Client: The target is a PspA/IM30 family protein from Oxynema.

Target sequence: MGLGDRISRLVRSNLNDWQNQKTDPQTEVDATLAELQSSVNRALEARRQLEGDLQEARGRGDRLQQAAKRALQQGDEPEARRILLEKRTYTQQAIALQTQLDRLAPTVERLQQQLARLEYQRSILHGSATAAQMDLTLEELKNNVAQIDAELEWLRSQL

Starting nanobody binder: DVQLVESGGGLVQPGGSLRLSCAASGDIFYIRSMGWYRQAPGKQRELVATIRLSGSINYADSVKGRFTISRDNAKNTVYLQMNSLRPEDTAVYYCNANVILPSFATTDYWGQGTLVTVSS

Backbone model:
Amino acid sequence: MGLGDRISRLVRSNLNDWQNQKTDPQTEVDATLAELQSSVNRALEARRQLEGDLQEARGRGDRLQQAAKRALQQGDEPEARRILLEKRTYTQQAIALQTQLDRLAPTVERLQQQLARLEYQRSILHGSATAAQMDLTLEELKNNVAQIDAELEWLRSQL
Amino acid sequence: DVQLVESGGGLVQPGGSLRLSCAASGDIFYIRSMGWYRQAPGKQRELVATIRLSGSINYADSVKGRFTISRDNAKNTVYLQMNSLRPEDTAVYYCNANVILPSFATTDYWGQGTLVTVSS
């Protein structure tokens, strides 16, 4: 069960419970936002790890390029060839890492924006004076959930 | 879920060679590193070698110069070439992978192990 499915169920449950006045919608929104925050934090950590691995692979490739150049300057063509073959491995790894980062980073940025919107909507719910204010905030939450579901589905299809 | 399947263990004489392989499969977003650990009877599991996707490699001092780790990223497979084997290399060898799941959680997975016996 994905994050978007949980949020969608929460929004449906909160609307039904408000109509029947069975549950405090602020408490359920707070729990859902905590889960969303945790998921966003894990995605940010994954991005950071991929960025670190990419920089390491590029650095190794750059160092091997310079070592191959020095070997050629010393007239040691067999050594230069060996070094350049090793460099190609790191170049291919960097391309694969960049591809994964291209798939992940735009989605992570949009999830951060949606989290900030949901946190703002939660603060409005905590300060809401009328049921109409709550209804508008929950409708916007529902729309944000649909956007998150679409982006998570797209990300899964790229894996 | 995620599964690691080792192969290549067996019985070999001292000075001999073996090549272990381990393939990862399942619902994986990203495999950050793969590696090999070993556990001899009555001892703690110990690191043998790890390799990150970036290419960073780490070996235990006891195997440097004799063992070589490599990785085939297209197959999600790690290999351990073990040369100049000694009786003290006798152990169950476990594959390990540090994995980022589609939920973005990071966790370690372990294989069930493959036995390597070095004796005459």

Consultant: All structures and outcomes here are computed, not measured, with each effect drawn from comparing predicted interfaces.

Client: The first candidate is p.Ile100Tyr. In the binder's CDR3 loop, Ile100 rests against target Ala46 and Gln49, numbering sequentially along each chain. What happens?

Consultant: The swap is predicted to weaken binding. The candidate cannot be placed reliably on the target, so its contacts are unknown. Tyrosine may be too bulky for this spot on the helix.

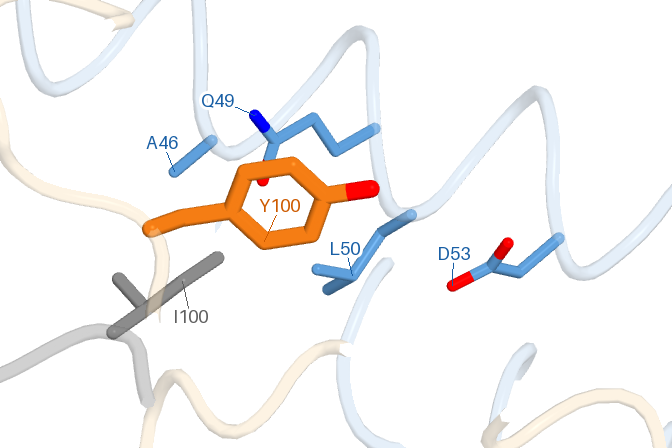
The p.Ile100Tyr swap laid onto the earlier pose, with the old side chain gray, the new one orange, and target Ala46, Gln49, Leu50 and Asp53 blue. Dashes in these pictures mark polar contacts in a single prediction; the text follows the consensus of the predictions, so the two can differ.

Client: What about p.Thr106Arg? Binder Thr106, also in CDR3, only grazes target Gln49.

Consultant: This is predicted to destabilize the complex, and no dependable arrangement emerges. The loss of such a faint contact hardly explains that, though a long, charged arginine could be awkward to accommodate.

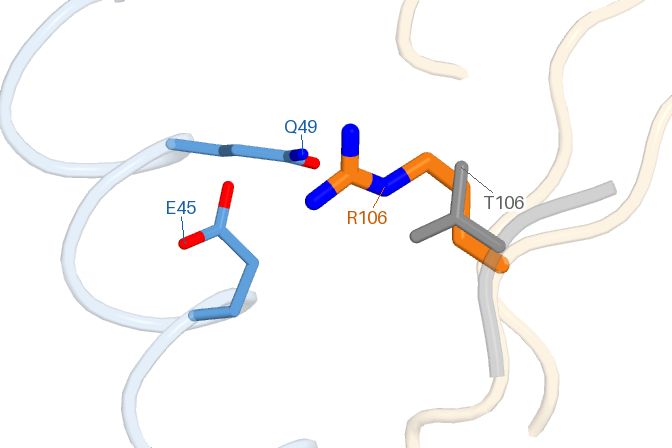
The p.Thr106Arg swap laid onto the earlier pose, beside target Glu45 and Gln49.

Client: And p.Ile100Pro, at the binder isoleucine that meets target Ala46 and Gln49?

Consultant: Proline is predicted to weaken binding, leaving the binder's placement uncertain. Its ring restricts the backbone, so it may bend CDR3 as well as give up isoleucine's fit.

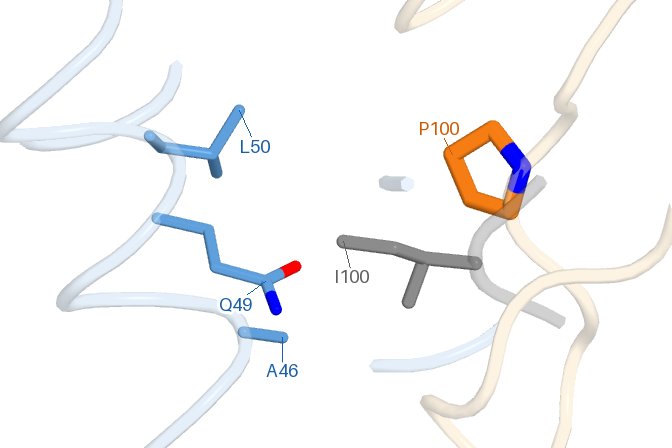
The p.Ile100Pro swap with target Ala46, Gln49 and Leu50.

Client: In CDR1, binder Arg32 lies against target Gln49 and forms a salt bridge with target Asp53. How does p.Arg32Pro fare?

Consultant: It is predicted to destabilize the complex, with no trustworthy geometry to inspect. Proline lacks arginine's charge and reach and could also distort the backbone. This candidate cannot separate those effects.

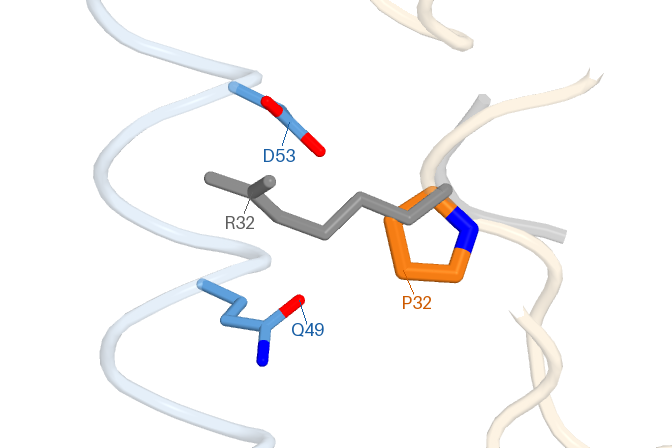
The p.Arg32Pro swap with target Gln49 and Asp53.

Client: Binder Phe29, in the same loop, contacts target Leu50 and Leu159. What does p.Phe29Asn do?

Consultant: Asparagine is predicted to weaken binding. Where it would sit is unclear, but a small polar amide is probably a poor substitute for an aromatic ring among leucines.

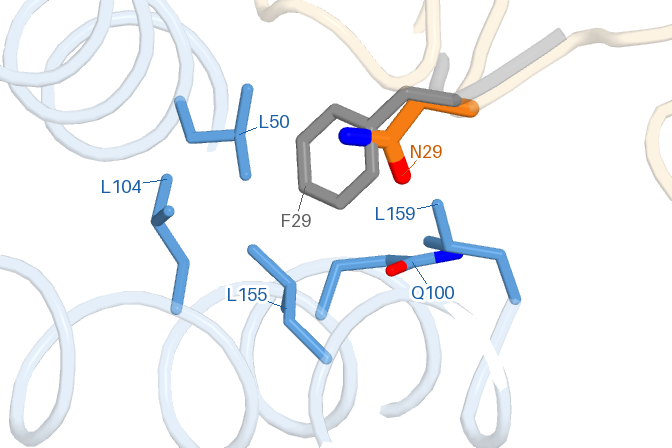
The p.Phe29Asn swap laid onto the earlier pose, near target Leu50, Leu104 and Leu159.

Client: Next is p.Ser103Asp in CDR3, where binder Ser103 has a backbone hydrogen bond with target Arg42.

Consultant: The change is predicted to destabilize the complex, and the docking becomes uncertain. Aspartate might seem a natural partner for arginine, but a nearby opposite charge does not guarantee a salt bridge. The contacts leave this result unexplained.

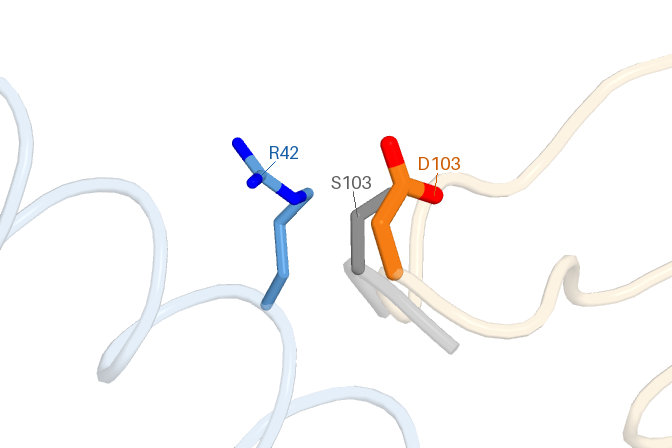
The p.Ser103Asp swap with target Arg42.

Client: How about p.Thr106Tyr, replacing the binder threonine that brushes target Gln49?

Consultant: It is predicted to weaken binding and yields no reliable placement. Since arginine fares similarly, this position may have little room for large side chains.

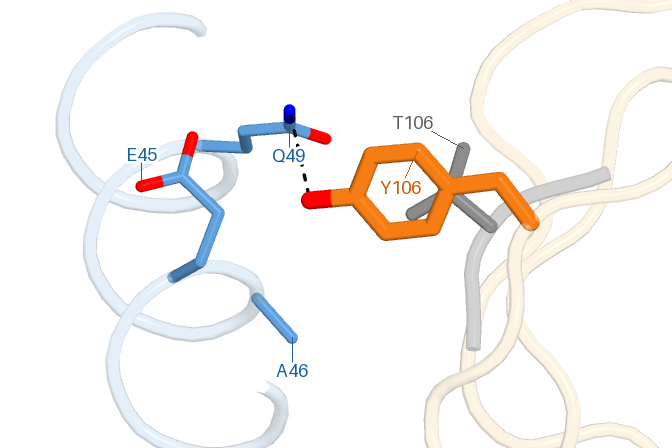
The p.Thr106Tyr swap with target Glu45, Ala46 and Gln49.

Client: In CDR2, binder Ser54 touches target Glu56 and hydrogen-bonds to it. What comes of p.Ser54Asn?

Consultant: That swap is predicted to destabilize the complex, and the new contacts cannot be assigned. Asparagine can also donate hydrogen bonds, so the difficulty may lie in its greater size and different geometry.

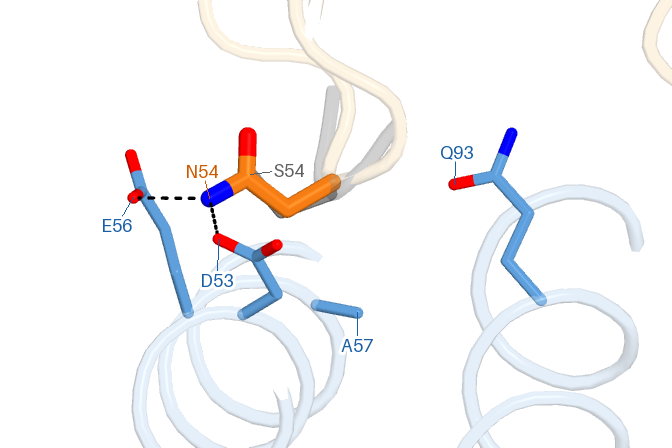
The p.Ser54Asn swap with target Asp53, Glu56, Ala57 and Gln93.

Client: And p.Phe29Ser, at the binder ring that meets target Leu50 and Leu159?

Consultant: Serine is predicted to weaken binding, with no clear binding mode. Its short, polar side chain would presumably leave those leucines uncovered.

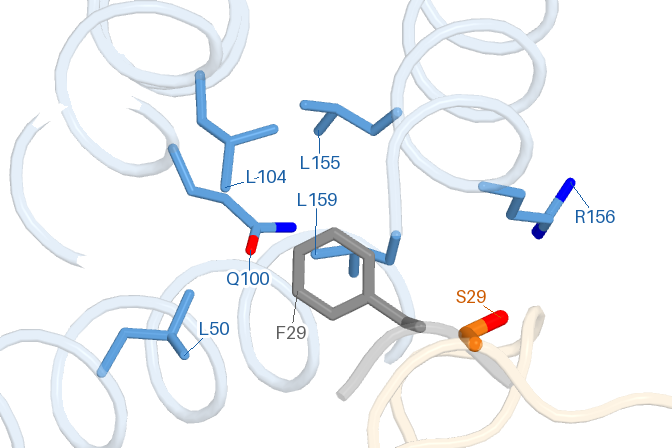
The p.Phe29Ser swap with target Leu50, Leu104, Leu155 and Leu159.

Client: What about p.Phe29Ala, facing the same target leucines?

Consultant: This too is predicted to weaken binding, and the pose is unresolved. Alanine is nonpolar, which suggests that the position needs phenylalanine's bulk as well as its hydrophobic character.

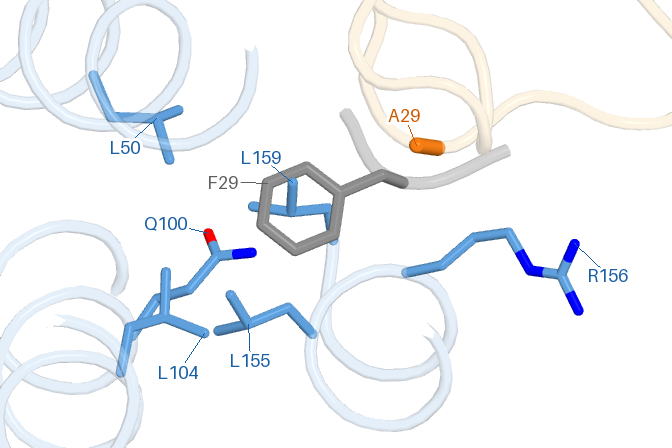
The p.Phe29Ala swap with target Leu50, Leu104, Leu155 and Leu159.

Client: Binder Phe104 in CDR3 nestles among target Arg42, Ala43, Ala46, Leu104 and Leu155. What does p.Phe104Tyr do?

Consultant: It is predicted to destabilize the complex, without a credible pose. Tyrosine adds only a hydroxyl, which may be crowded or lack a partner in this largely nonpolar pocket. The starting design is still the running best.

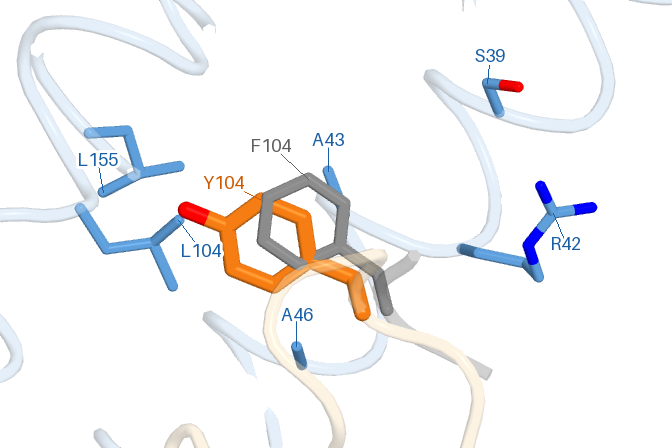
The p.Phe104Tyr swap laid onto the earlier pose, amid target Ser39, Arg42, Ala43, Ala46, Leu104 and Leu155.

Client: Binder Leu53 in CDR2 makes only light contact with target Gln93 and Leu97. How does p.Leu53Gly fare?

Consultant: It is predicted to strengthen binding greatly, and this candidate becomes the running best. Binder Gly53 forms a backbone hydrogen bond with target Gln93. Elsewhere, binder Ser54 gains contact with target Ala57, and binder Ser56 hydrogen-bonds to target Arg60. Binder Arg32 loses its salt bridge with target Asp53 but gains a hydrogen bond to target Gln49. Small, flexible glycine probably lets CDR2 settle closer to the helices.

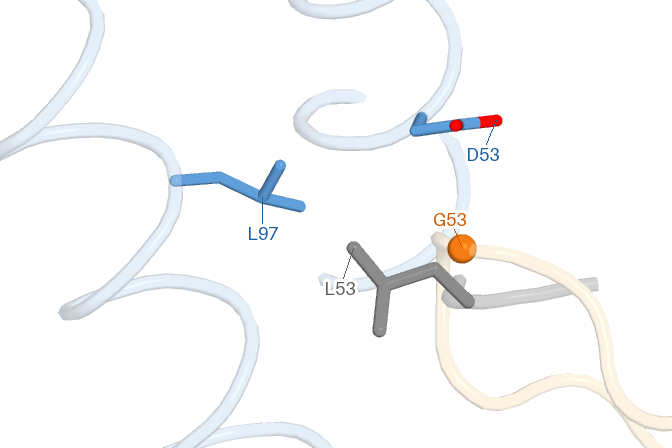
The p.Leu53Gly swap with target Asp53 and Leu97.

Client: On that background, what about p.Ser103Asn? The binder serine has its backbone hydrogen bond with target Arg42.

Consultant: The swap is predicted to stabilize the complex, so it joins p.Leu53Gly in the running best. Asparagine keeps the same backbone bond. Binder Phe29 gains contact with target Gln100, while binder Pro102 loses a backbone hydrogen bond with target Arg156. The local contacts do not explain the gain, which may reflect a subtle shift in how the loops sit.

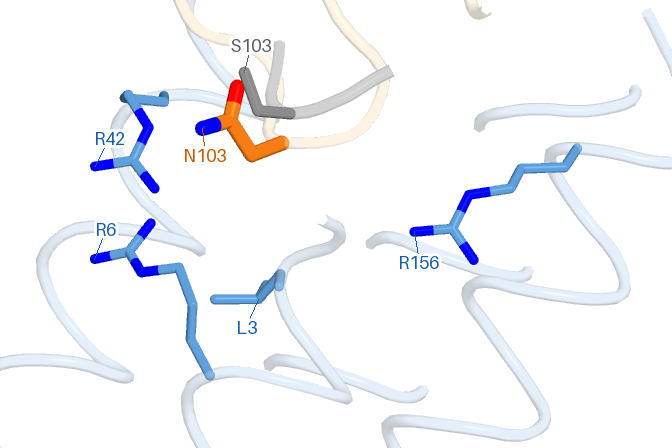
The p.Ser103Asn swap with target Leu3, Arg6, Arg42 and Arg156.

Client: Next comes p.Gly53Leu, at the binder glycine with the backbone hydrogen bond to target Gln93.

Consultant: Restoring leucine is predicted to weaken binding sharply, so glycine stays. The leucine leans on target Leu97, but the backbone bond disappears, and binder Phe29 loses its packing against target Leu50 and Gln100. Binder Arg52 gains a salt bridge with target Asp53 and escapes the like charge of target Arg60, evidently without compensating. A side chain here seems to disturb the fit well beyond CDR2.

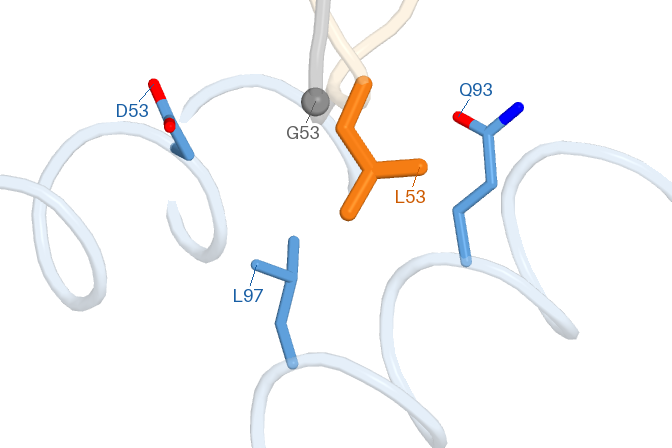
The p.Gly53Leu swap with target Asp53, Gln93 and Leu97.

Client: In the running best, binder Ile100 sits against target Ala46. What does p.Ile100Val do?

Consultant: It is predicted to destabilize the complex severely. Valine only skims target Ala46 and Gln49, and binder Gly53 loses its backbone bond with target Gln93. Although valine is just one carbon smaller, that extra reach may help seat the whole binder. With tyrosine and proline also unfavorable, isoleucine's particular shape appears to matter.

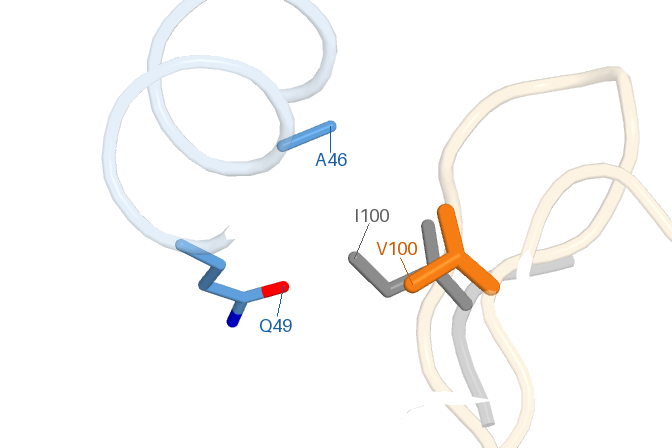
The p.Ile100Val swap with target Ala46 and Gln49.

Client: Binder Tyr30 in CDR1 contacts target Leu50 and Leu97 and hydrogen-bonds to target Asp53. How about p.Tyr30Arg?

Consultant: Arginine is predicted to weaken binding greatly, and no convincing pose remains. It could in principle pair with the aspartate, but probably cannot replace the ring's broad contact with the leucines.

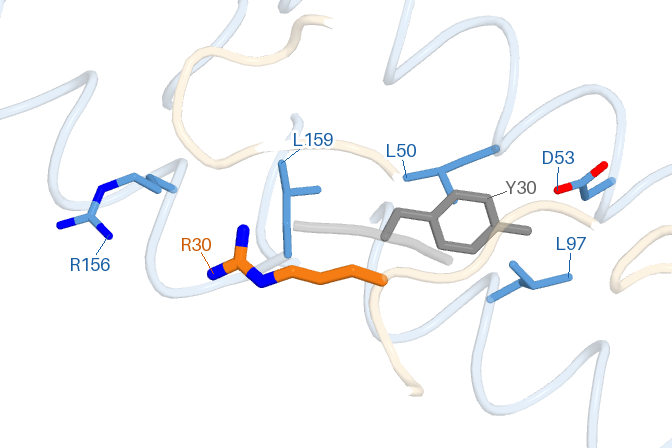
The p.Tyr30Arg swap with target Leu50, Asp53 and Leu97.

Client: Binder Phe29 now touches target Leu50, Gln100, Leu104 and Leu159, with a backbone hydrogen bond to that glutamine. What happens with p.Phe29Lys?

Consultant: This candidate is predicted to destabilize the complex strongly, and its orientation is in doubt. Lysine offers length, but burying its charge among leucines is likely costly. Like the other replacements here, it also lacks an aromatic face.

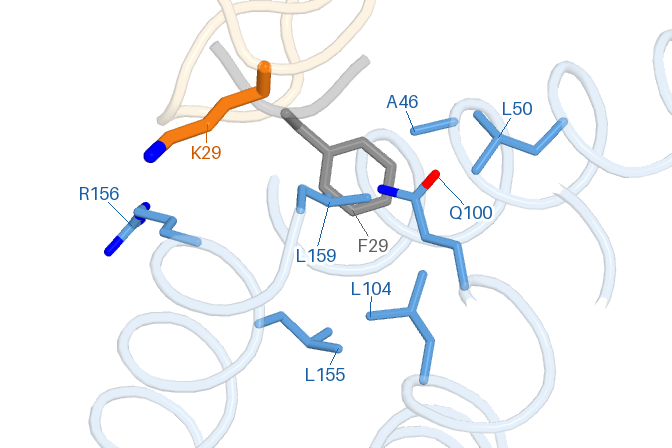
The p.Phe29Lys swap with target Leu50, Gln100, Leu104 and Leu159.

Client: And p.Ser56Ile in CDR2? Binder Ser56 hydrogen-bonds to target Glu56 and Arg60 and lies against that arginine.

Consultant: It is predicted to leave binding about the same, so the running best keeps serine. Isoleucine gives up the hydrogen bonds and rests against target Glu56, while binder Arg52 is no longer close to target Arg60. New packing and reduced repulsion may offset the lost bonds.

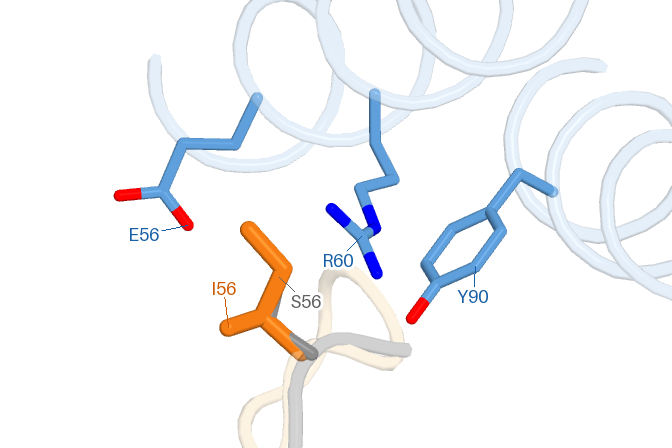
The p.Ser56Ile swap with target Glu56, Arg60 and Tyr90.

Client: Which design comes out best overall?

Consultant: It carries p.Leu53Gly + p.Ser103Asn, a combination predicted to strengthen binding greatly over the start. Confidence in its modelled interface is moderate.

Final sequence: DVQLVESGGGLVQPGGSLRLSCAASGDIFYIRSMGWYRQAPGKQRELVATIRGSGSINYADSVKGRFTISRDNAKNTVYLQMNSLRPEDTAVYYCNANVILPNFATTDYWGQGTLVTVSS

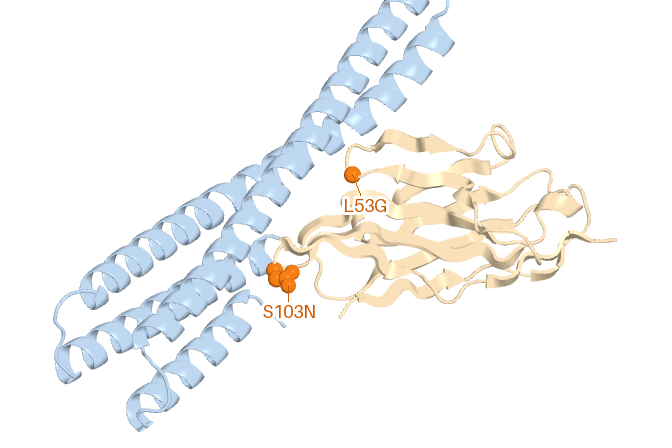
The whole final complex, with the target pale blue, the binder pale orange and the side chains that differ from the start as orange spheres.

Client: What does this target want from a binder?

Consultant: The predictions favor closely fitted hydrophobic side chains against its helices. On the binder, that means aromatic Phe29 against the target's leucines, Phe104 in the mostly nonpolar pocket, and Ile100 reaching target Ala46. Binder Tyr30 combines ring packing with a hydrogen bond to target Asp53.

Around that core, they favor a compact CDR2, with binder Gly53 bonding through the backbone to target Gln93 and small, polar Ser54 meeting target Glu56. Binder Arg32 supplies a long polar side chain for target Gln49, and neutral asparagine is preferred over serine or aspartate at binder position 103. Salt bridges from binder Asp27 to target Arg156 and from binder Arg52 to target Glu56 also appear, though no swap tests them. Binder position 56 accepts serine or isoleucine.

The predictions argue against small or charged residues at binder position 29, arginine at 30, proline at 32, extra bulk at 53, 54 or 106, and a hydroxyl on the ring at 104. At binder position 100, they disfavor tyrosine, proline and even the closely related valine.